# Redesigning a helical minibinder against a THAP4-like heme-binding domain

The target is the THAP4-like heme-binding beta-barrel domain-containing protein from Bilateria.

Target sequence: MASAPVHPTLESLKWILGKWTSTNGVCIFPTMKEVKYSEDVEFFQVGQPNIQFSYNSYDVEKKKPLHREIGFIRIQPGTNKIGFLTAHNNGVTSVEEGEVNNEEIKTESHTVGRLTFGSDPETKKLSRVIKKVGDELEQIVYMETNNTPLSEHLRIRYKRVE

Starting design: GETEAEQVIDQIYRFLERAARASDDVVDALYDDDDDDDDGGDGDDAALLAELRDIRRRMNRLLRDPENLTPDQLRFFNFLRWHLFPFDQ

This is the structural model for those sequences.
Amino acid sequence: MASAPVHPTLESLKWILGKWTSTNGVCIFPTMKEVKYSEDVEFFQVGQPNIQFSYNSYDVEKKKPLHREIGFIRIQPGTNKIGFLTAHNNGVTSVEEGEVNNEEIKTESHTVGRLTFGSDPETKKLSRVIKKVGDELEQIVYMETNNTPLSEHLRIRYKRVE
Amino acid sequence: GETEAEQVIDQIYRFLERAARASDDVVDALYDDDDDDDDGGDGDDAALLAELRDIRRRMNRLLRDPENLTPDQLRFFNFLRWHLFPFDQ
């Protein structure tokens, strides 16, 4: 099916639309060995004033699915205020709010939900920065738990799939 | 000596190397966390699964009392439980 025309409300978010894949195939930990890790990301629209997204990570060598995150980006019409509504396959959900400015999304959670049978430590806060850097995207996720302060959780770069 | 966090990190890297060399059937079994009611596989499957369970238990214990973790160790363990082993939350 041909894609629908992009809704005018999404003009400030058009830069994020498309399919993206991680550039390096690793996550880096300065005092330890790197870990192989790849992630495909899609942001798409269907002519409505919202963007649907999916994050799908996989083991680089075996191509086995690992972390999955899905949700929607909403924008308050006539403003730069956005909502980032997401669910993770580990049983955590979050309602995040923030802003889009100059090809950069910054959000932080209003609400983090979890299943009653989830394990400790409990995630209390998630925030993220998604920005376009040249032709790539960079996402930085920060996480707070019931026993640790908000700190960097994940930093990853993506290139657009050709 | 070596802290428990360092021991678990070494254990994780050894596990990841073994898992990378394992057959697809063995790797698929790592994510079937039923009480091992069908344990008819070879000893390599059972040993690798037992190792993963031990890693998860030790890592989760360390995450409950993280004051002895460096920031980088904390990020590493949270990354693993969120992105590599997401079935235990």
């Amino acid at each position: 099916m041909a894609s629908a025309p992009v809704h005018p409300t999404l003009e400030s978010l058009k830069w994020i639309l498309g399919k993206w894949t991680s550039t390096n195939g690793v996550c880096i930990f300065p005092t330890m060995k790197e870990v192989k890790y790849s992630e495909d990301v899609e942001f798409f629209q269907v002519g409505q004033p919202n963007i649907q997204f999916s994050y799908n990570s996989y083991d680089v060598e075996k191509k086995k699915p690992l972390h999955r995150e899905i949700g929607f980006i909403r924008i308050q019409p006539g403003t730069n205020k956005i909502g980032f509504l997401t669910a993770h396959n580990n049983g955590v959900t979050s309602v995040e709010e923030g802003e889009v400015n100059n090809e950069e999304i910054k959000t932080e959670s209003h609400t983090v939900g979890r299943l009653t049978f989830g394990s400790d430590p409990e995630t209390k806060k998630l925030s993220r920065v998604i920005k376009k850097v040249g032709d790539e995207l960079e996402q930085i996720v920060y996480m707070e738990t019931n026993n640790t302060p908000l700190s960097e959780h994940l930093r990853i770069r993506y290139k657009r799939v050709e | 000596g070596e802290t428990e966090a360092e021991q678990v990190i070494d254990q994780i890297y050894r596990f990841l190397e073994r898992a990378a060399r394992a057959s697809d059937d063995v790797v698929d079994a790592l994510y079937d966390d039923d009480d091992d009611d069908d344990d008819g596989g070879d000893g390599d499957d059972a040993a690798l699964l037992a190792e993963l369970r031990d890693i998860r238990r030790r890592m989760n214990r360390l995450l409950r009392d993280p004051e002895n973790l460096t920031p980088d160790q904390l990020r590493f363990f949270n990354f693993l439980r969120w992105h590599l082993f997401p079935f235990d939350q």

All structures and binding effects described here are computed, not measured, and could be wrong.

## A20L/D28E/F76V

This design changes two positions on the binder's first helix, A20L and D28E, and one on its third, F76V. It is predicted to impair binding severely, so the starting design remains the parent. In the parent, Phe76 sits against the target's Phe29, Met32 and Val35, and Asp28 forms a salt bridge with the target's Lys64. The variant can't be placed reliably, so its new contacts are unknown. Val76 probably fills the hydrophobic patch less well than Phe76, but the three mutations can't be separated.

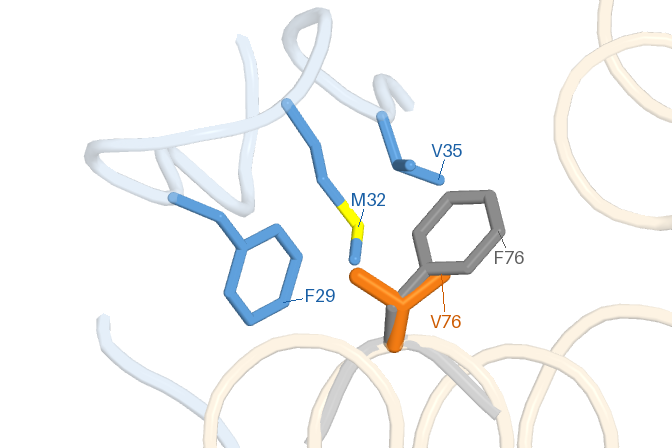
Close-up of F76V, with the old side chain in gray, the new one in orange and the target's Phe29, Met32 and Val35 in blue. Throughout, dashed lines are the polar contacts of just the one model drawn; only those that persist from model to model count as bonds in the text.

## L63W/W82Q

L63W is on helix 2 and W82Q on helix 3. The pair makes a much poorer predicted binder, and the parent stays the same. Trp82 of the parent lies among the target's His88, Asn90, Val92, Thr123, Leu126, Met143 and His153, while Leu63 touches Pro121 and its backbone hydrogen-bonds to Asn147. The model finds no trustworthy position for the variant. A likely factor is that Gln82 puts a polar chain where a broad aromatic ring had been.

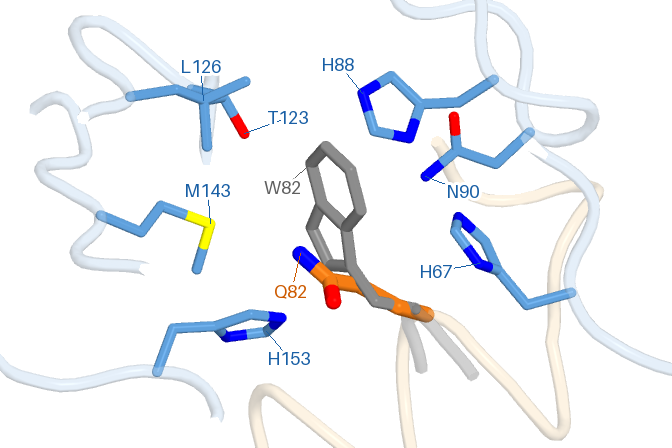
Close-up of W82Q, with the variant laid onto the earlier design's pose and the target's His67, His88, Asn90, Thr123, Leu126, Met143 and His153 drawn.

## Y13G/H83F

Here Y13G removes a side chain from helix 1 and H83F swaps one on helix 3. Predicted affinity decreases, and the starting design is still the parent. Tyr13 had rested on the target's Lys33 and hydrogen-bonded to its backbone; Gly13 keeps only a glancing contact. His83 had hydrogen-bonded to the target's Tyr37 and His153. Phe83 still lies against Tyr37 and His67, and reaches Leu154, but it cannot make those hydrogen bonds, which may be part of the cost.

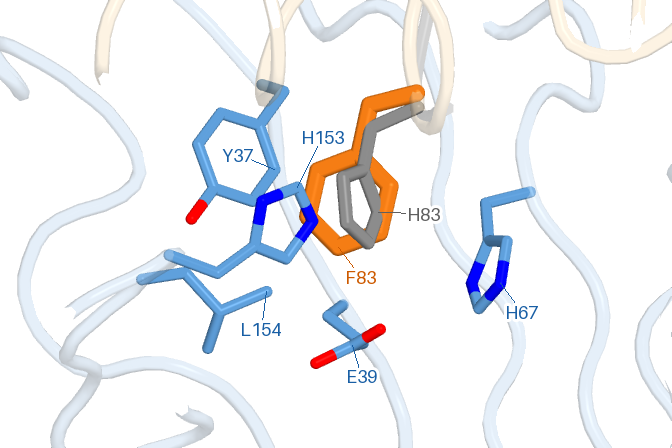
Close-up of H83F, with the target's Tyr37, Glu39, His67, His153 and Leu154 drawn.

## Q73E/N78D/H83K

All three mutations fall on helix 3. Together they are predicted to improve binding, and this design becomes the new parent. Lys83 forms a salt bridge with the target's Glu39, hydrogen-bonds to Ser57 and His67, and still lies against Tyr37 and His67. Asp78 gives up Met143 for Pro121 and Thr145, with hydrogen bonds to Thr145 and Thr148. Residue 73 only grazes Met32 before and after. The new charge pairing with Glu39 is a plausible source of the gain, though the mutations were not tested separately.

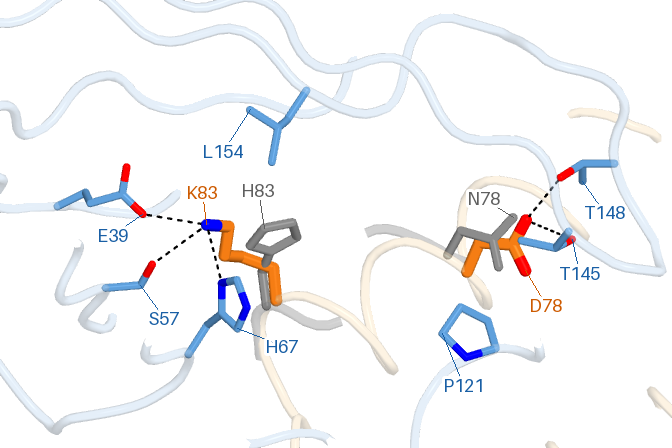
Close-up of H83K and N78D, with the target's Glu39, Ser57, His67, Pro121, Thr145, Thr148 and Leu154 drawn.

## P66N/W82I

P66N changes a loop and W82I returns to the large aromatic residue on helix 3. By the score this design is far inferior, and it is not carried forward. Ile82 keeps the target's Pro121, Met143 and His153 but loses His67, His88, Asn90, Val92, Asp120, Thr123 and Leu126. Asn66 also loses Pro66's contact with Asn147. Ile82 is hydrophobic but has no flat ring, which probably explains why it covers so much less of this surface.

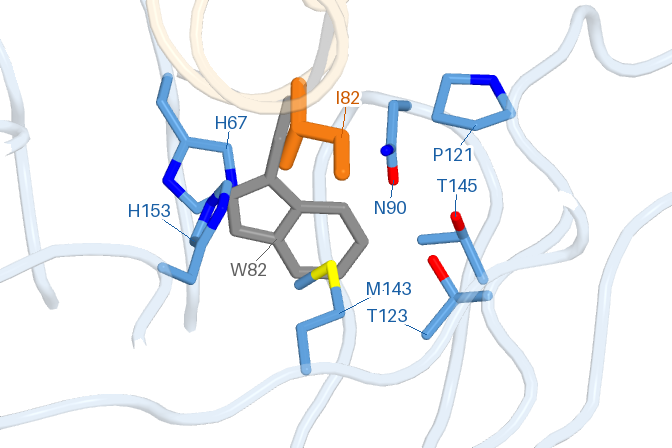
Close-up of W82I, with the target's His67, Asn90, Pro121, Thr123, Met143, Thr145 and His153 drawn.

## A20G/L48Q/W82Y

This design combines A20G on helix 1, L48Q on helix 2 and W82Y on helix 3. It is expected to reduce affinity, and the parent is kept. Tyr82 holds on to the target's His67, His88, Leu126, Met143 and His153, but loses Asn90, Val92, Asp120, Pro121 and Thr123. Positions 20 and 48 have only marginal contact with the target in either design. Tyr82 is still aromatic, so its added hydroxyl may be what suits this largely nonpolar contact poorly.

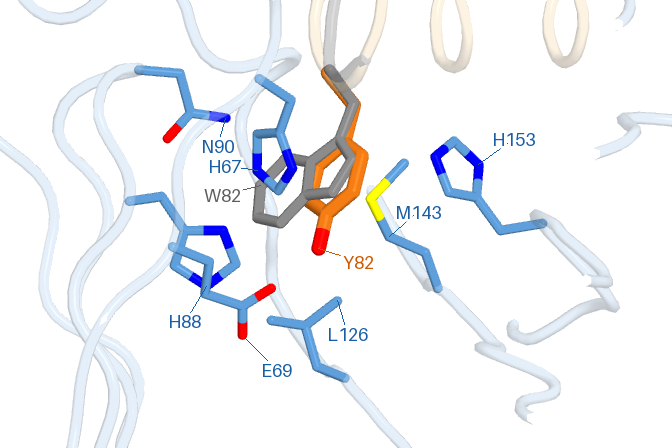
Close-up of W82Y, with the target's His67, Glu69, His88, Asn90, Leu126, Met143 and His153 drawn.

## Y13W/F76L/F79T

Y13W is on helix 1; F76L and F79T are on helix 3. Predicted affinity falls sharply, leaving the parent in place. Phe79 of the parent nestles against the target's Cys27, Val35, Tyr37 and His153, beside Phe76 on Phe29, Met32 and Val35. No dependable placement emerges for the variant, so the fate of these contacts is unknown. Thr79 is smaller and more polar than Phe79, which probably weakens the hydrophobic packing.

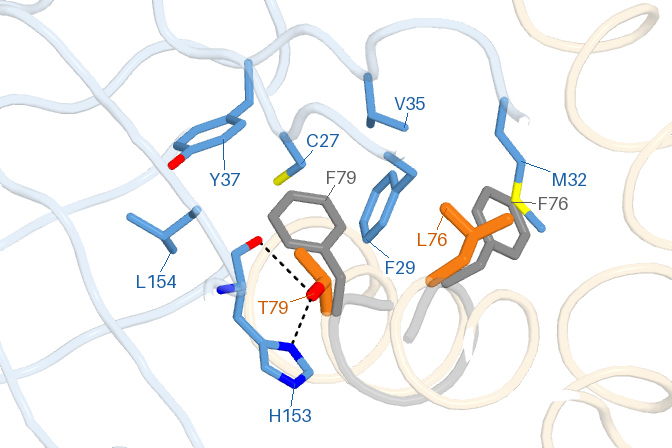
Close-up of F79T and F76L, with the target's Cys27, Phe29, Met32, Val35, Tyr37, His153 and Leu154 drawn.

## Y13H/D24T/K83E

Y13H and D24T alter helix 1, while K83E reverses a charge on helix 3. The result is a poorer predicted binder than the parent, which is retained. Glu83 loses the salt bridge and now sits near the target's Glu39, also negative; that repulsion is a reasonable suspect. It does gain a hydrogen bond to His153. Thr24 loses Asp24's salt bridge with Lys62, whereas His13 keeps the hydrogen bond to the backbone of Lys33.

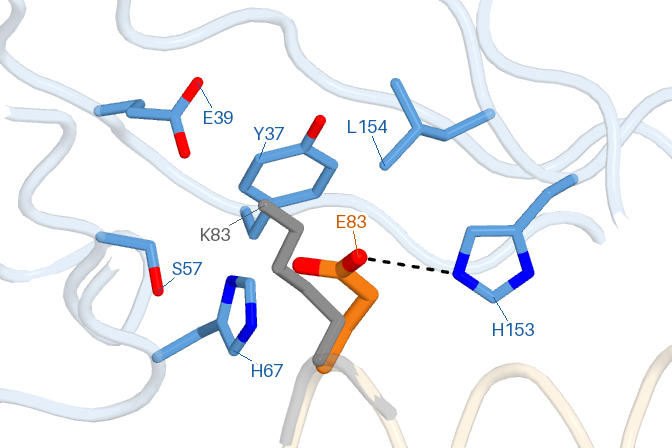
Close-up of K83E, with the target's Tyr37, Glu39, Ser57, His67, His153 and Leu154 drawn.

## F79H/R81L

Both mutations, F79H and R81L, are on helix 3. They are predicted to impair binding badly, so the parent does not change. Phe79 contacts the target's Cys27, Val35, Tyr37 and His153; Arg81 lies against Pro121 and hydrogen-bonds to the backbone of Asp120. The variant has no reliable modelled position. His79 keeps a ring but is more polar than Phe79, a likely handicap in a mostly hydrophobic pocket.

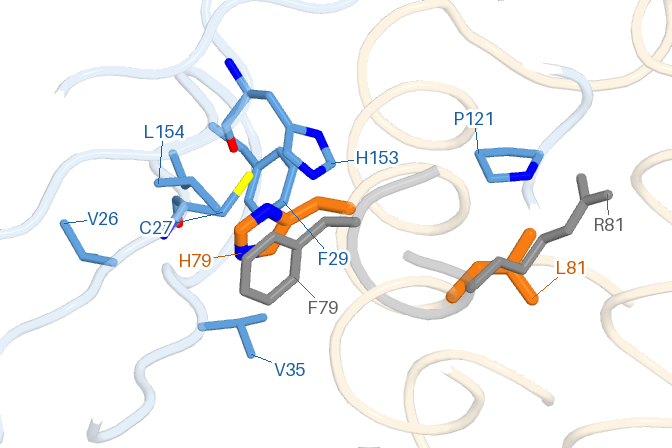
Close-up of F79H and R81L, with the variant laid onto the earlier design's pose and the target's Val26, Cys27, Phe29, Val35, Pro121, His153 and Leu154 drawn.

## R81Q/P86D

R81Q is on helix 3 and P86D in the loop after it. This design is inferior by the score, and the parent stands. Gln81 still touches the target's Pro121 but loses the hydrogen bond to the backbone of Asp120. Asp86 gives up Pro86's contacts with Leu66, His67 and Asn89. Replacing a compact nonpolar side chain with a charged one probably costs contact there, though R81Q may contribute just as much.

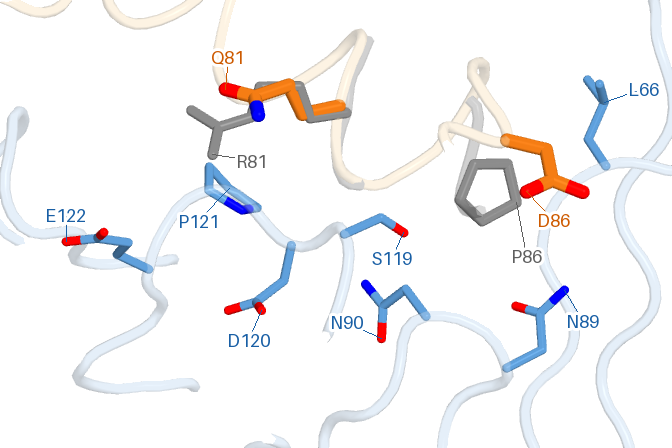
Close-up of R81Q and P86D, with the target's Leu66, Asn89, Asn90, Ser119, Asp120, Pro121 and Glu122 drawn.

## Y13K/R56H/L84N

The mutations here are Y13K on helix 1, R56H on helix 2 and L84N on helix 3. Predicted affinity decreases, and the parent goes forward unaltered. Lys13 loses the hydrogen bond to the backbone of the target's Lys33 and only skims Met32 and Lys33. Two positive charges so close together probably repel. Position 56 touches nothing in either design, and position 84 has only slight contacts in both.

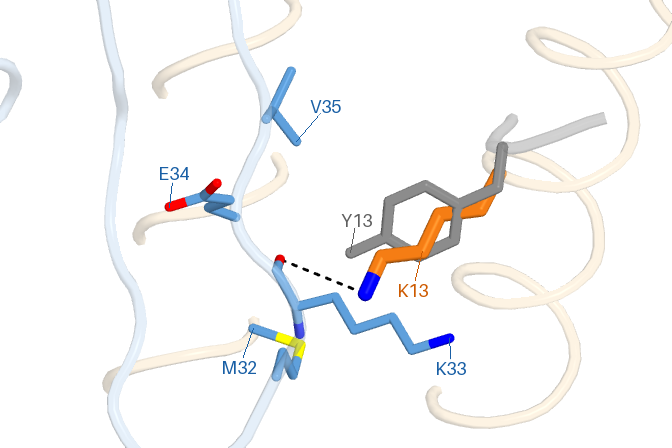
Close-up of Y13K, with the target's Met32, Lys33, Glu34 and Val35 drawn.

## R21D/K83F/P86N

R21D sits on helix 1, K83F on helix 3 and P86N in the following loop. The combination is a far poorer predicted binder, and the parent is kept. Phe83 rests against the target's Tyr37, Ser57, His67 and Leu154, but the salt bridge with Glu39 and the hydrogen bonds to Ser57 and His67 are gone. An uncharged ring can't answer Glu39, which may account for part of the loss. Asn86 also gives up Leu66 and His67.

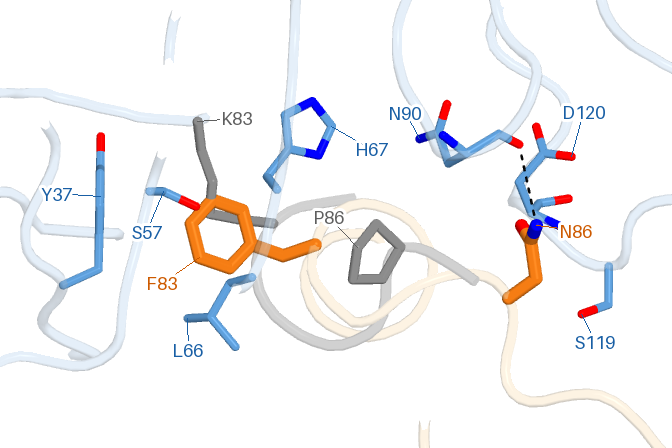
Close-up of K83F and P86N, with the target's Tyr37, Ser57, Leu66, His67, Asn90, Ser119 and Asp120 drawn.

## Y13W/D78T/F79V

Y13W changes helix 1, with D78T and F79V on helix 3. Together they are expected to reduce affinity greatly, and the parent holds. Asp78 had hydrogen-bonded to the target's Thr145 and Thr148, and Phe79 had filled the space by Cys27, Val35, Tyr37 and His153. The model is too unsure of the variant's position to show what replaces them. Val79 stays hydrophobic but is smaller, so it probably leaves that pocket underfilled.

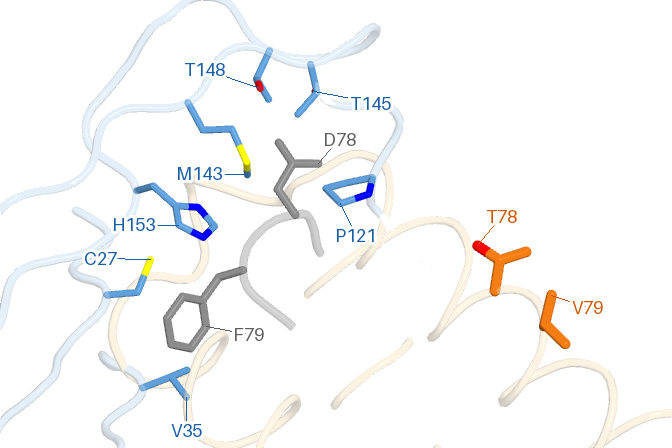
Close-up of F79V and D78T, with the variant laid onto the earlier design's pose and the target's Cys27, Val35, Pro121, Met143, Thr145, Thr148 and His153 drawn.

## K83Q/P86H

K83Q is on helix 3 and P86H in the loop beyond. The design is predicted to impair binding, and the parent remains. Gln83 retains the hydrogen bond to the target's Ser57 and contact with His67, but loses the salt bridge with Glu39. That missing charge is a likely cost. His86 stays against Leu66 and hydrogen-bonds to its backbone, yet gives up His67 and Asn89.

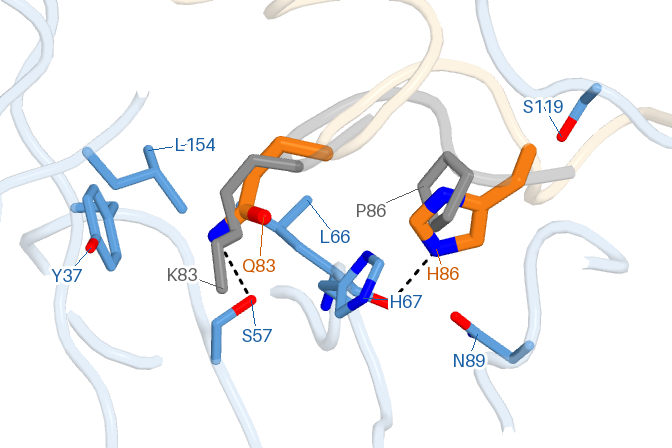
Close-up of K83Q and P86H, with the target's Tyr37, Ser57, Leu66, His67, Asn89, Ser119 and Leu154 drawn.

## D72E/W82F

D72E and W82F both lie on helix 3. This pair is predicted to improve binding, and the design becomes the new parent. Glu72 keeps the acid and its hydrogen bonds to the target's Thr31, side chain and backbone. Phe82 retains most of Trp82's surroundings, losing Val92 and Asp120, while its own backbone gains a hydrogen bond to Asn90. A nonpolar aromatic ring seems to suit this site, but the contacts don't show why it should surpass Trp82, or how much D72E contributes.

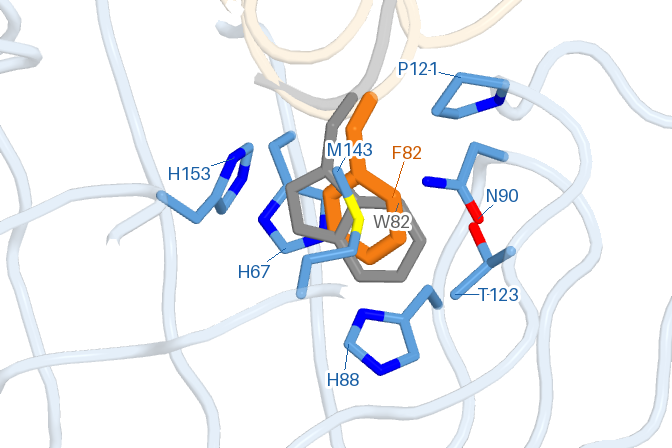
Close-up of W82F, with the target's His67, His88, Asn90, Pro121, Thr123, Met143 and His153 drawn.

## Y13H/Q89D

Y13H is on helix 1 and Q89D at the binder's C-terminal end. The design is a much poorer predicted binder, and the parent stays. His13 still lies against the target's Lys33 but loses the hydrogen bond to its backbone. Asp89 comes near Ser119 and Asp120, where its negative charge may be unwelcome beside another acid. Phe82 also loses Pro121 and Thr123.

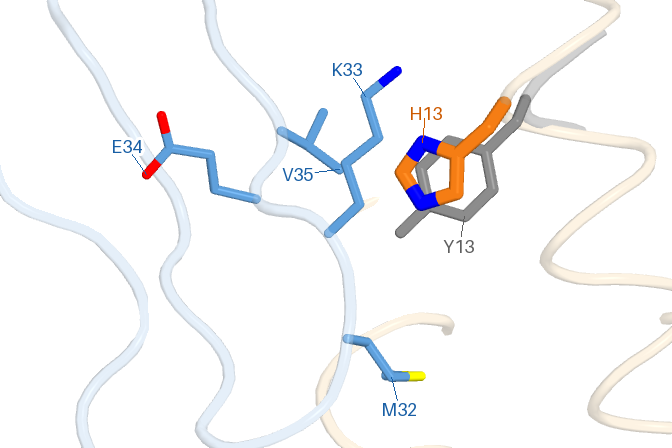
Close-up of Y13H, with the target's Met32, Lys33, Glu34 and Val35 drawn.

## R21E/R81A/Q89D

This design joins R21E on helix 1, R81A on helix 3 and Q89D at the C-terminal end. Predicted affinity drops heavily, and the parent is not replaced. Ala81 still touches the target's Pro121, and positions 21 and 89 make no steady contact before or after. The contacts therefore don't explain so large a loss. All three mutations make the binder more negative, which may matter near the target's Asp120.

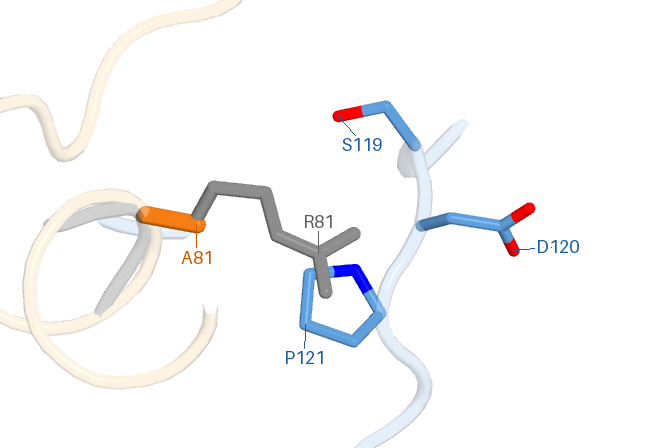
Close-up of R81A, with the target's Ser119, Asp120 and Pro121 drawn.

## The best predicted design

The best design carries D72E, Q73E, N78D, W82F and H83K, and is predicted to bind far better than the start.

Final design: GETEAEQVIDQIYRFLERAARASDDVVDALYDDDDDDDDGGDGDDAALLAELRDIRRRMNRLLRDPENLTPEELRFFDFLRFKLFPFDQ

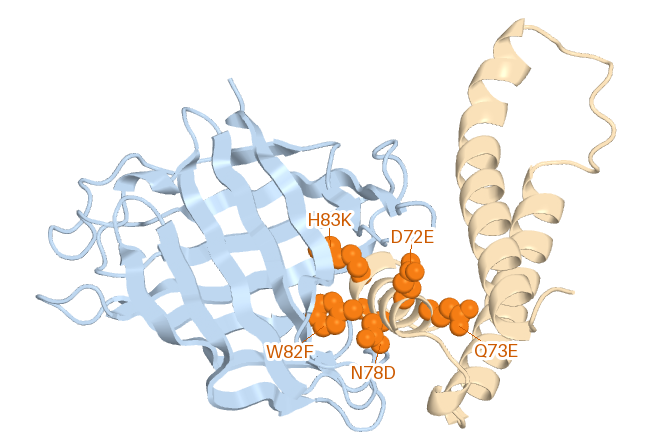
The whole final complex, with the target in pale blue, the binder in pale orange and the side chains that differ from the start as orange spheres.

## What this target wants from a binder

The predictions favor a third helix that carries most of the interface. Its hydrophobic anchors are Phe76, against the target's Phe29, Met32 and Val35, and Phe79, by Cys27, Val35, Tyr37 and His153. Smaller or more polar replacements appear only in designs that fare much worse, always alongside other mutations. Position 82 favors a large, nonpolar aromatic: Phe is in the best design, Trp served well before it, and Tyr, Ile and Gln all came with losses.

Around these anchors, matched polar groups are favored. Lys83 suits the target's Glu39; Phe, Gln and Glu there all accompany poorer predictions. An acid at 72 serves Thr31, and Asp78 serves Thr145 and Thr148, though neither was tested alone. Arg81, near Asp120 and Pro121, and Pro86, against Leu66 and His67, are best kept, since every design that changed them lost predicted affinity.

On helix 1, Tyr13 is the favored partner for Lys33; Gly, Trp, His and Lys were never part of an improvement. The predictions advise against shrinking or polarizing the Phe pocket, placing an acid by Glu39 or a second positive charge by Lys33, and, more tentatively, adding negative charge near Asp120.